Scientist: The starting design is an antibody Fv against a PAS domain S-box protein from Pseudomonas viridiflava.
The target sequence: LQLSEEKFAKAFHASPDGLTISRVRDGVILEVNEGFSRITGYTEKQCLERSTLDLGIWADLSERQAVIEHIKRHGSVHEFRTRIRGSEGNIRLCELSAHPVLIDGEGCLLTISRDVT
The starting design: VH: DVQLQESGPSLVKPSQTLSLTCSVTGDSVTSNAWSWIRKFPGNRLEYMGFVLPGGNLVYNPSLKSRISITRDTSKNQYYLDLNSVTTEDTATYYCANSDLDYWGQGTLVTVSA VL: DIVLTQSPATLSVTPGNSVSLSCRASQSTGGDVHWYQQKSHESPRLLIKYTSTLESGIPSRFSGSGSGTDFTLSINSVETEDFGMYFCQQQQFLDLTFGGGTKLEIK

A model of the two together, with the target as the first chain:
Amino acid sequence: LQLSEEKFAKAFHASPDGLTISRVRDGVILEVNEGFSRITGYTEKQCLERSTLDLGIWADLSERQAVIEHIKRHGSVHEFRTRIRGSEGNIRLCELSAHPVLIDGEGCLLTISRDVT
Amino acid sequence: DVQLQESGPSLVKPSQTLSLTCSVTGDSVTSNAWSWIRKFPGNRLEYMGFVLPGGNLVYNPSLKSRISITRDTSKNQYYLDLNSVTTEDTATYYCANSDLDYWGQGTLVTVSA
Amino acid sequence: DIVLTQSPATLSVTPGNSVSLSCRASQSTGGDVHWYQQKSHESPRLLIKYTSTLESGIPSRFSGSGSGTDFTLSINSVETEDFGMYFCQQQQFLDLTFGGGTKLEIK
């Protein structure tokens, strides 16, 4: 168990892609890695306990709704192209993948964002 | 066409577990998200929780420590278990698909001594 | 969390008159609102999805409109079968929220 937790943490923080762990029900961010902060321009402190909706990173909110509906229908989303607005208003094209995971009995969503601009 | 039907007891005593079954026809319990909703006597609707196609579960936080939603793919059913009920859990319970366009008929469960 | 506020809580109307029911969201998700009717002893019935799309089999006297945080269900020339509860519903993220409901009753 402890070894598995260490392997997850190392992979999460070492990834060059942007990663978040959020609550499935409301989208509130529980963890972010450096990659996410690099893509969005938001620090870890600015992200924690807020949702991506609260942060305003969705350049087109209809794309957020499409991701939600895809997860409800298929259980996950893979390489969905979306436009992300950074903290300074800059737009990046990202490929978004999101997978439900269970962490400490909590339904969570692991989201992977790859900048493809 | 998708059809859903709730079944289970109509009377549960306080402190016991309320257990309900939703039987699904016309779709698979593994191919969509499936929900439980309840309506209280004052006509307030509450979304209780759902199960995603991959089996991941989401619960209303006010119910998280008491609620469990499980599936049986061989029977094409999904279940609600609500532990430690009180009279405030008296409601009509509905199962529904993720888009809430198909609902069961609803089953009234009264929690009373 | 998104809170949906429906107003009025009760609306009394004489059959043949038209009414509008309000649903206001505490913040915009960019998403739509869905409207449900529930008559006594029946399950909720979807009337309008995606703010303005009439569900199959629903009479054309029902319509929906709105955007952002303000949404409306309109019923032209209310009929006696229309009395009952009306709920709006919106997606938060993967969780759902319902408004408190509007009771439509005969005047």
């Amino acid at each position: 168990l402890q070894l598995s937790e260490e392997k997850f943490a190392k992979a999460f923080h070492a990834s060059p892609d942007g990663l978040t762990i959020s609550r499935v029900r409301d989208g509130v961010i529980l963890e972010v890695n450096e990659g996410f902060s690099r893509i969005t321009g938001y620090t870890e402190k600015q992200c924690l306990e807020r949702s991506t909706l609260d942060l305003g990173i969705w350049a087109d909110l209809s794309e957020r709704q499409a991701v939600i509906e895809h997860i409800k229908r298929h259980g996950s989303v893979h390489e969905f192209r979306t436009r992300i607005r950074g903290s300074e208003g800059n737009i990046r094209l990202c490929e978004l993948s999101a997978h439900p995971v269970l962490i400490d009995g909590e339904g969570c969503l692991l989201t992977i964002s790859r900048d493809v601009t | 066409d998708v059809q859903l039907q709730e079944s289970g007891p109509s009377l549960v005593k306080p402190s016991q577990t309320l257990s309900l079954t939703c039987s699904v026809t016309g779709d698979s319990v593994t191919s969509n998200a499936w929900s439980w909703i309840r309506k209280f006597p004052g006509n307030r609707l509450e979304y209780m929780g759902f199960v995603l196609p991959g089996g991941n579960l989401v619960y209303n936080p006010s119910l998280k420590s008491r609620i469990s939603i499980t599936r049986d793919t061989s029977k094409n059913q999904y279940y609600l278990d609500l532990n430690s009920v009180t009279t405030e859990d008296t409601a009509t319970y509905y199962c529904a698909n993720s888009d809430l366009d198909y609902w069961g008929q609803g089953t009234l469960v009264t929690v009373s001594a | 969390d998104i809170v949906l506020t429906q107003s009025p809580a009760t609306l009394s109307v004489t059959p043949g008159n038209s009414v509008s029911l309000s649903c206001r969201a505490s913040q915009s998700t960019g998403g739509d609102v869905h409207w449900y009717q529930q008559k006594s002893h029946e399950s909720p019935r979807l009337l309008i999805k995606y703010t303005s799309t009439l569900e199959s089999g629903i009479p054309s006297r029902f319509s929906g409109s709105g955007s952002g945080t303000d949404f409306t269900l309109s019923i032209n020339s209310v009929e006696t079968e229309d009395f009952g509860m009306y709920f709006c519903q919106q997606q938060q993220f993967l969780d759902l929220t319902f408004g408190g409901g509007t009771k439509l009753e005969i005047k």
How does it sit?

Colleague: Every structure and outcome here is computed, with no experimental check. Numbering is sequential along each chain; I call binder residues heavy or light, and the rest are the target's. Light CDR3 lies between the V24–D26 loop and the helix bearing R64, I68 and K72. Heavy CDR2 covers that helix's end and P100 on a strand.

Scientist: Are heavy V58L, light G30Y and light V33L likely to make it stickier?

Colleague: No, likely less sticky, so the start remains our baseline. In CDR1, light Y30 reaches L53 and L61, while light 33 makes no lasting contact. Heavy L58 keeps V24 but leaves R25, and light L94 and D95 lose their backbone hydrogen bonds to R25, which may outweigh the new packing.

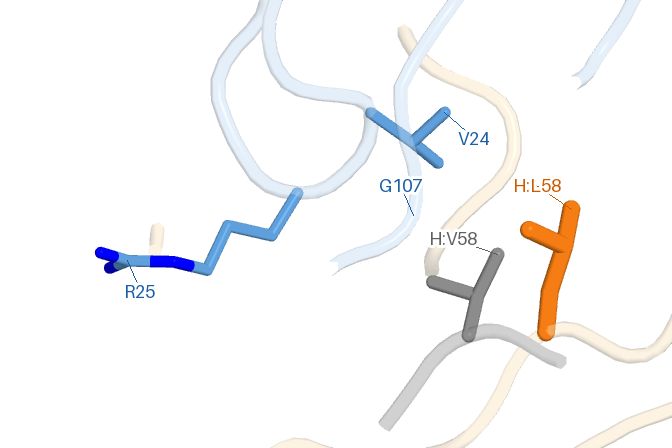
Heavy V58L, old side chain gray and new orange, with target V24, R25 and G107 in blue. These views use one predicted model apiece and draw its polar contacts as dashes; the text goes by what most predictions agree on, which may be fewer bonds.

Scientist: Is the design with heavy L52V, light L94R and light D95N predicted to bind better?

Colleague: No, predicted far worse, and it cannot be placed reliably. Heavy L52 had touched I71 and P100, and both light residues held the backbone of R25. Arginine may suit the greasy V24–I71 patch poorly, but no swap is isolated.

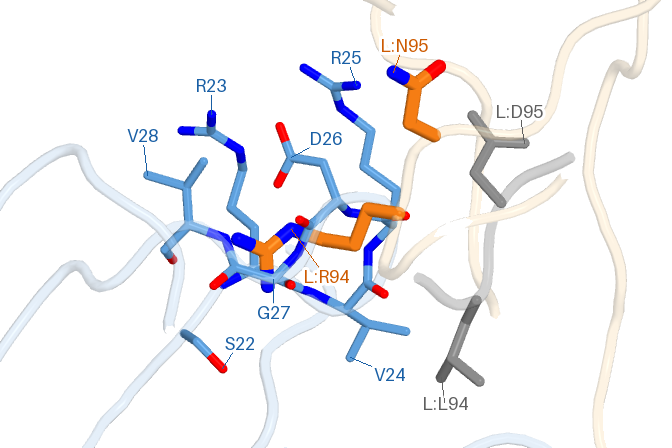
Light L94R and D95N laid onto the earlier pose, beside target S22 through V28.

Scientist: Your verdict on heavy A33G, heavy N56F and light L94F: tighter, looser or the same?

Colleague: Tighter, as modelled, and all three enter the baseline. Heavy 56 expands from P100 alone to V24, V101 and G107 too, and light F94 adds I68. Heavy 33, in CDR1, still grazes K72. The rings plausibly cover more nonpolar surface, though the credit cannot be divided.

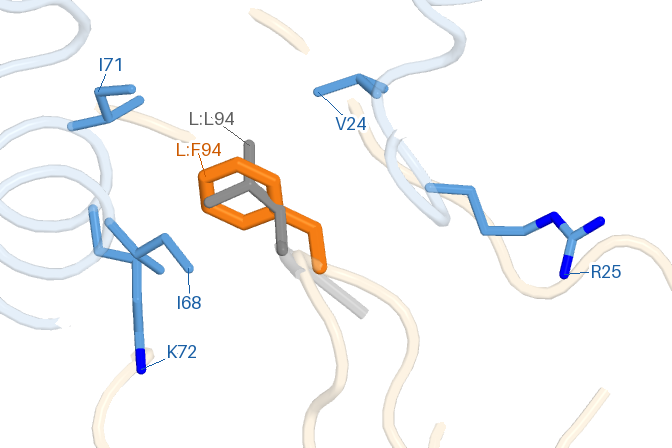
Light L94F with target V24, R25, I68, I71 and K72.

Scientist: In which direction does light G30Y alone push binding?

Colleague: Upward in the prediction, so it is kept. Glycine only brushed L61, whereas tyrosine rests against L53, probably covering exposed hydrophobic surface. Its earlier failure may reflect the accompanying swaps or the different baseline.

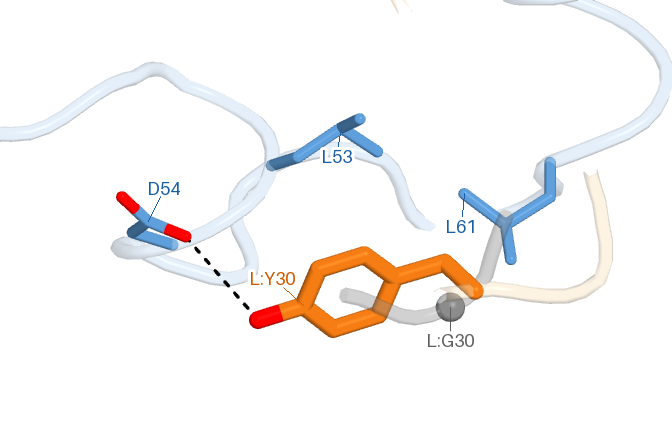
Light G30Y with target L53, D54 and L61.

Scientist: Are light D32K, Y50W and D95G likely to add stickiness?

Colleague: No, the design is likely less sticky. Reversing the charge at light 32 removes a salt bridge to R64. Light W50, in CDR2, keeps Q65 but loses tyrosine's hydrogen bond to E69, and light G95 holds R25 only through the backbone. Any of these could matter.

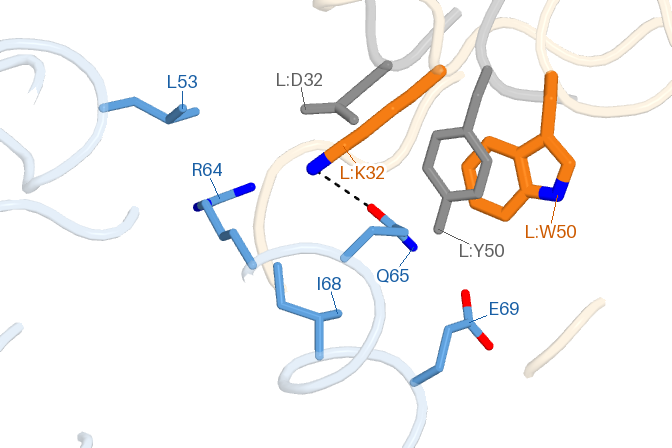
Light Y50W and D32K with target R64, Q65 and E69.

Scientist: Is heavy L52T predicted to give the better binder?

Colleague: No, predicted worse. Leucine lay against I71, K72 and P100, while the shorter, polar threonine hardly reaches the target. That suggests this CDR2 position needs snug nonpolar packing.

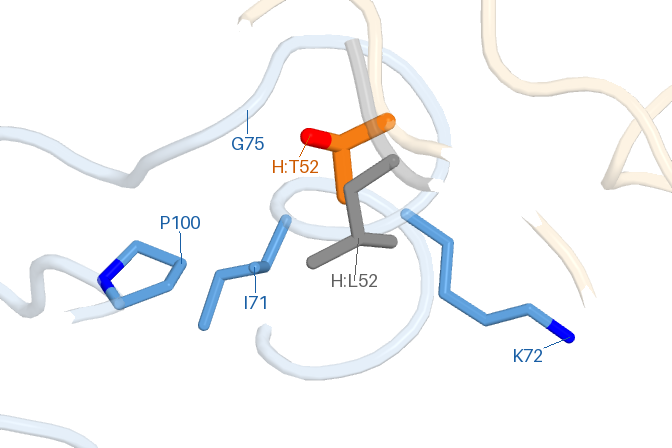
Heavy L52T with target I71, K72, G75 and P100.

Scientist: Tighter, looser or the same with light Q91D, F94L and D95P?

Colleague: About the same, by prediction, so the baseline stands. Light D91 turns a hydrogen bond with K72 into a salt bridge, but light L94 loses the helix and light P95 lets go of R25. Gains and losses may cancel.

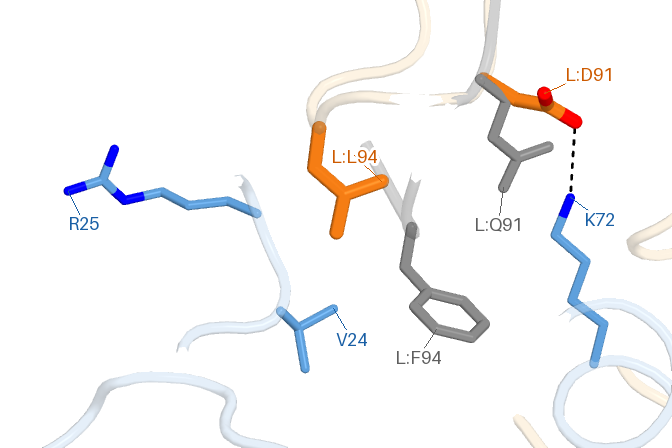
Light F94L and Q91D with target V24, R25 and K72, the old binder laid onto the new pose.

Scientist: Which way do heavy S31G, P53A and S98E move binding?

Colleague: Downward, as computed. Heavy 31, in CDR1, skims R73 either way. Heavy P53 spanned R73 through G75, but alanine keeps only H74. In CDR3, heavy E98 gains a salt bridge to R73, yet both it and heavy G33 lose hydrogen bonds to K72's backbone. Fitting the helix end may matter more than adding charge.

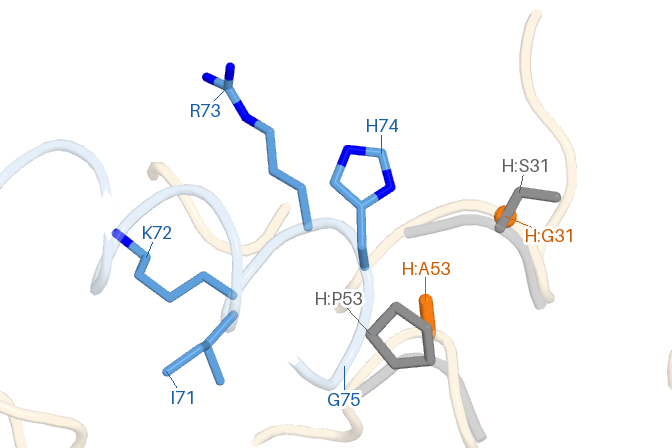
Heavy P53A and S31G with target I71 through G75.

Scientist: Is light Y30E likely to be stickier?

Colleague: No, likely unchanged, and tyrosine stays. Glutamate leans on L61 instead of L53, so reaching either leucine may be enough, even without a ring.

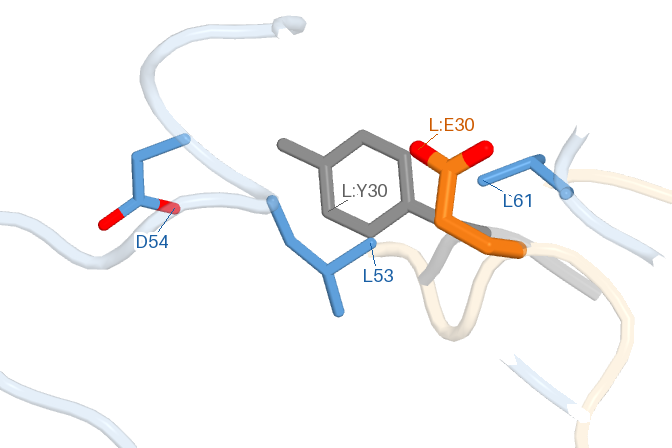
Light Y30E with target L53, D54 and L61.

Scientist: Are heavy F56D, heavy S98H and light V33N predicted to improve the binder?

Colleague: No, predicted far worse, with no trustworthy placement to inspect. Aspartate would put charge where heavy F56 covered V24, P100 and V101, and histidine might disrupt heavy S98's bond to K72. Light V33 had no stable contact. The cause remains uncertain.

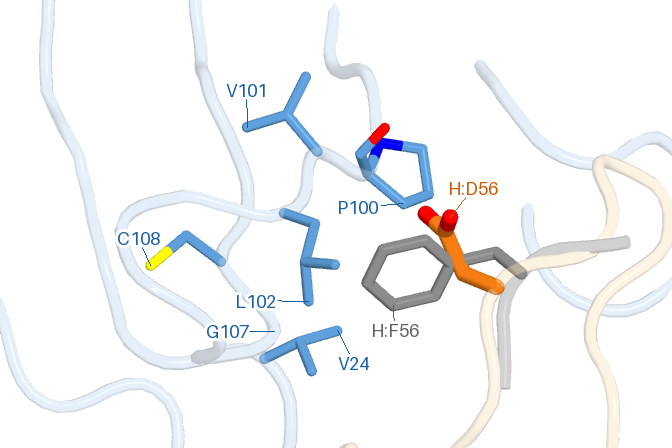
Heavy F56D laid onto the earlier pose, with target V24, P100, V101 and G107.

Scientist: What is the verdict on light F93G?

Colleague: Looser, the prediction says. The ring stretched across D26, G27, S51, L53 and R64, whereas glycine makes only glancing contacts. This position seems to need a side chain, and glycine may also make CDR3 floppier.

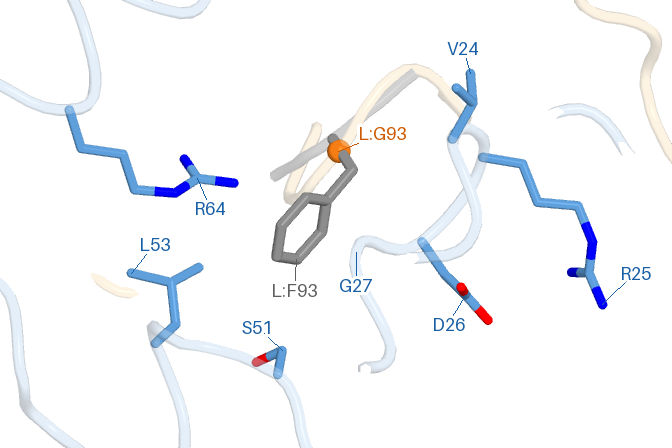
Light F93G with target D26, G27, S51, L53 and R64.

Scientist: Where does light Y50D send binding?

Colleague: Downward, as modelled. Tyrosine lay along Q65 and hydrogen-bonded to E69. Aspartate gives up both and sets a negative charge near E69, probably repelling it. Light D32's salt bridge to R64 also disappears.

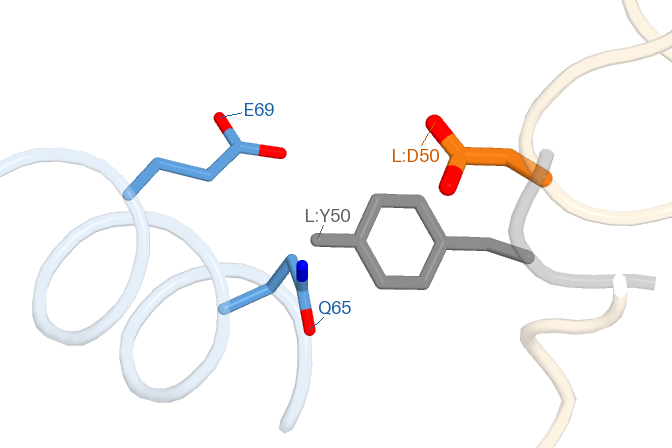
Light Y50D with target Q65 and E69.

Scientist: Should heavy N32Y, heavy P53L and light Y50W make it stickier?

Colleague: No, likely far less sticky. Light W50 does bond to E69 here, and heavy 32 remains peripheral. But heavy L53 keeps only H74, heavy G33 loses its K72 bond, and heavy L52 leaves I71 and P100. I suspect a disturbed fit around the helix end.

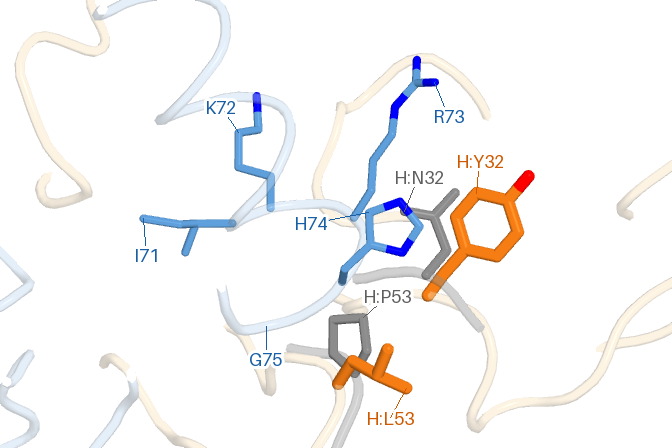
Heavy P53L and N32Y with target I71 through G75.

Scientist: Is the light Y50V design predicted to be better?

Colleague: No, predicted worse. Valine retains Q65 but loses E69, which pairs with framework residue light K49 instead. Since a neutral replacement also falls short, tyrosine's reach and hydroxyl appear useful in themselves.

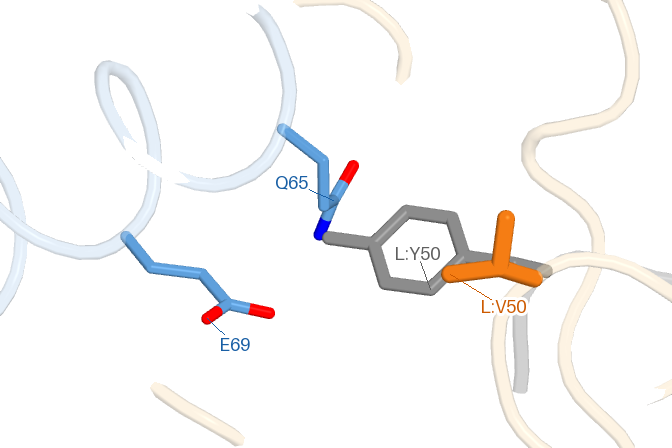
Light Y50V with target Q65 and E69.

Scientist: Light D32H, Q92L and F93Y: tighter, looser or the same?

Colleague: Much the same in the prediction, so none is kept. Light H32 hydrogen-bonds to R64 in place of the salt bridge, and light L92 preserves glutamine's contacts with L53 and R64. Light Y93 adds a hydrogen bond to S51, perhaps offset by several lost contacts with R25.

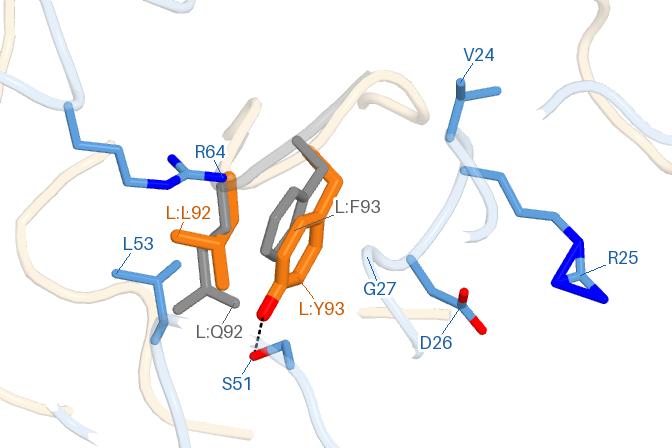
Light F93Y and Q92L with target D26, S51, L53 and R64.

Scientist: In which direction do light Q92L, F93N and L96Y push binding?

Colleague: Upward, by prediction, giving a new baseline. Light L92 again preserves its contacts. Light N93 trades broad ring packing for hydrogen bonds to R64, the backbone of D26 and, through its own backbone, K72. Light 96, previously unengaged, now touches and hydrogen-bonds to K72. This network may outweigh two lost salt bridges, light D32 to R64 and heavy D99 to K72, though no single swap can claim the gain.

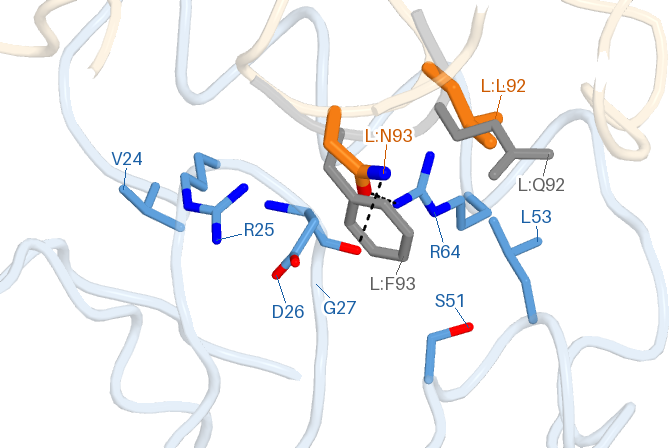
Light F93N and Q92L with target D26, L53 and R64.

Scientist: Are heavy L52Y, P53Y and F56Y likely to increase stickiness?

Colleague: No, likely far less sticky. Heavy Y52 loses close packing with K72 and G75, and heavy Y53 retains only H74. Heavy Y56 bonds to C108's backbone but leaves V101. Three tyrosines may be too bulky for this loop to seat properly.

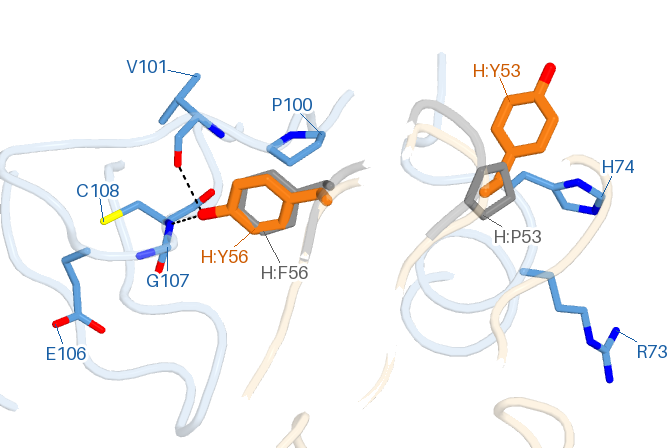
Heavy F56Y and P53Y with target H74, P100, V101 and C108.

Scientist: Is light F94V predicted to bind better?

Colleague: No, predicted far worse. Valine still touches V24 and K72 but loses I68, I71 and the backbone bond to R25. Leucine was tolerated alongside other swaps, so valine is probably too short to bridge loop and helix as well.

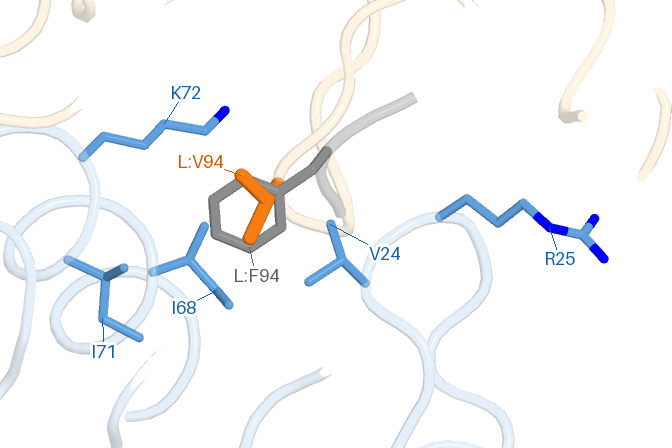
Light F94V with target V24, R25, I68, I71 and K72.

Scientist: Which design comes out best overall?

Colleague: The one carrying heavy A33G and N56F with light G30Y, Q92L, F93N, L94F and L96Y. It is predicted to bind far better than the start, with a confidently modelled interface.
Its sequence: VH: DVQLQESGPSLVKPSQTLSLTCSVTGDSVTSNGWSWIRKFPGNRLEYMGFVLPGGFLVYNPSLKSRISITRDTSKNQYYLDLNSVTTEDTATYYCANSDLDYWGQGTLVTVSA VL: DIVLTQSPATLSVTPGNSVSLSCRASQSTYGDVHWYQQKSHESPRLLIKYTSTLESGIPSRFSGSGSGTDFTLSINSVETEDFGMYFCQQQLNFDYTFGGGTKLEIK

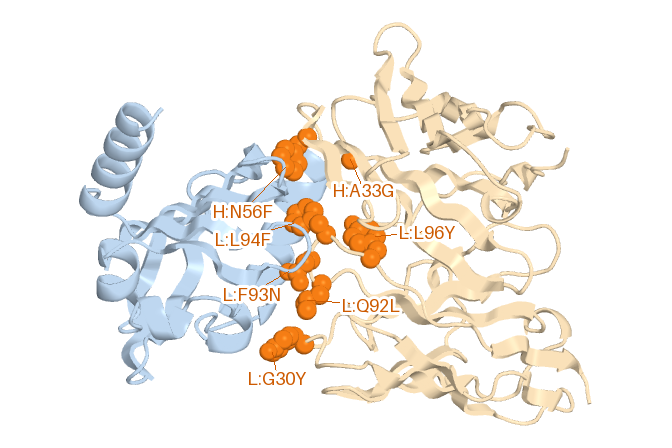
The final complex, target pale blue and binder pale orange, with side chains changed from the start as orange spheres.

Scientist: So what does this target want from a binder?

Colleague: The predictions favor a large hydrophobic residue at light 94, between V24, I68 and I71; tyrosine at light 50 for Q65 and E69; leucine at heavy 52; and a side chain at light 30 that reaches L53 or L61. With less certainty, because the swaps came in groups, they favor phenylalanine at heavy 56 over P100, proline at heavy 53 against the helix end, and hydrogen-bonding partners for R64 and K72, such as light N93, light Y96 and heavy S98.

They disfavor small replacements at the packing sites, glycine at light 93, negative charge beside E69 and, more tentatively, charge on the nonpolar patches or a crowded heavy CDR2. An extra salt bridge is not expected to rescue lost packing reliably.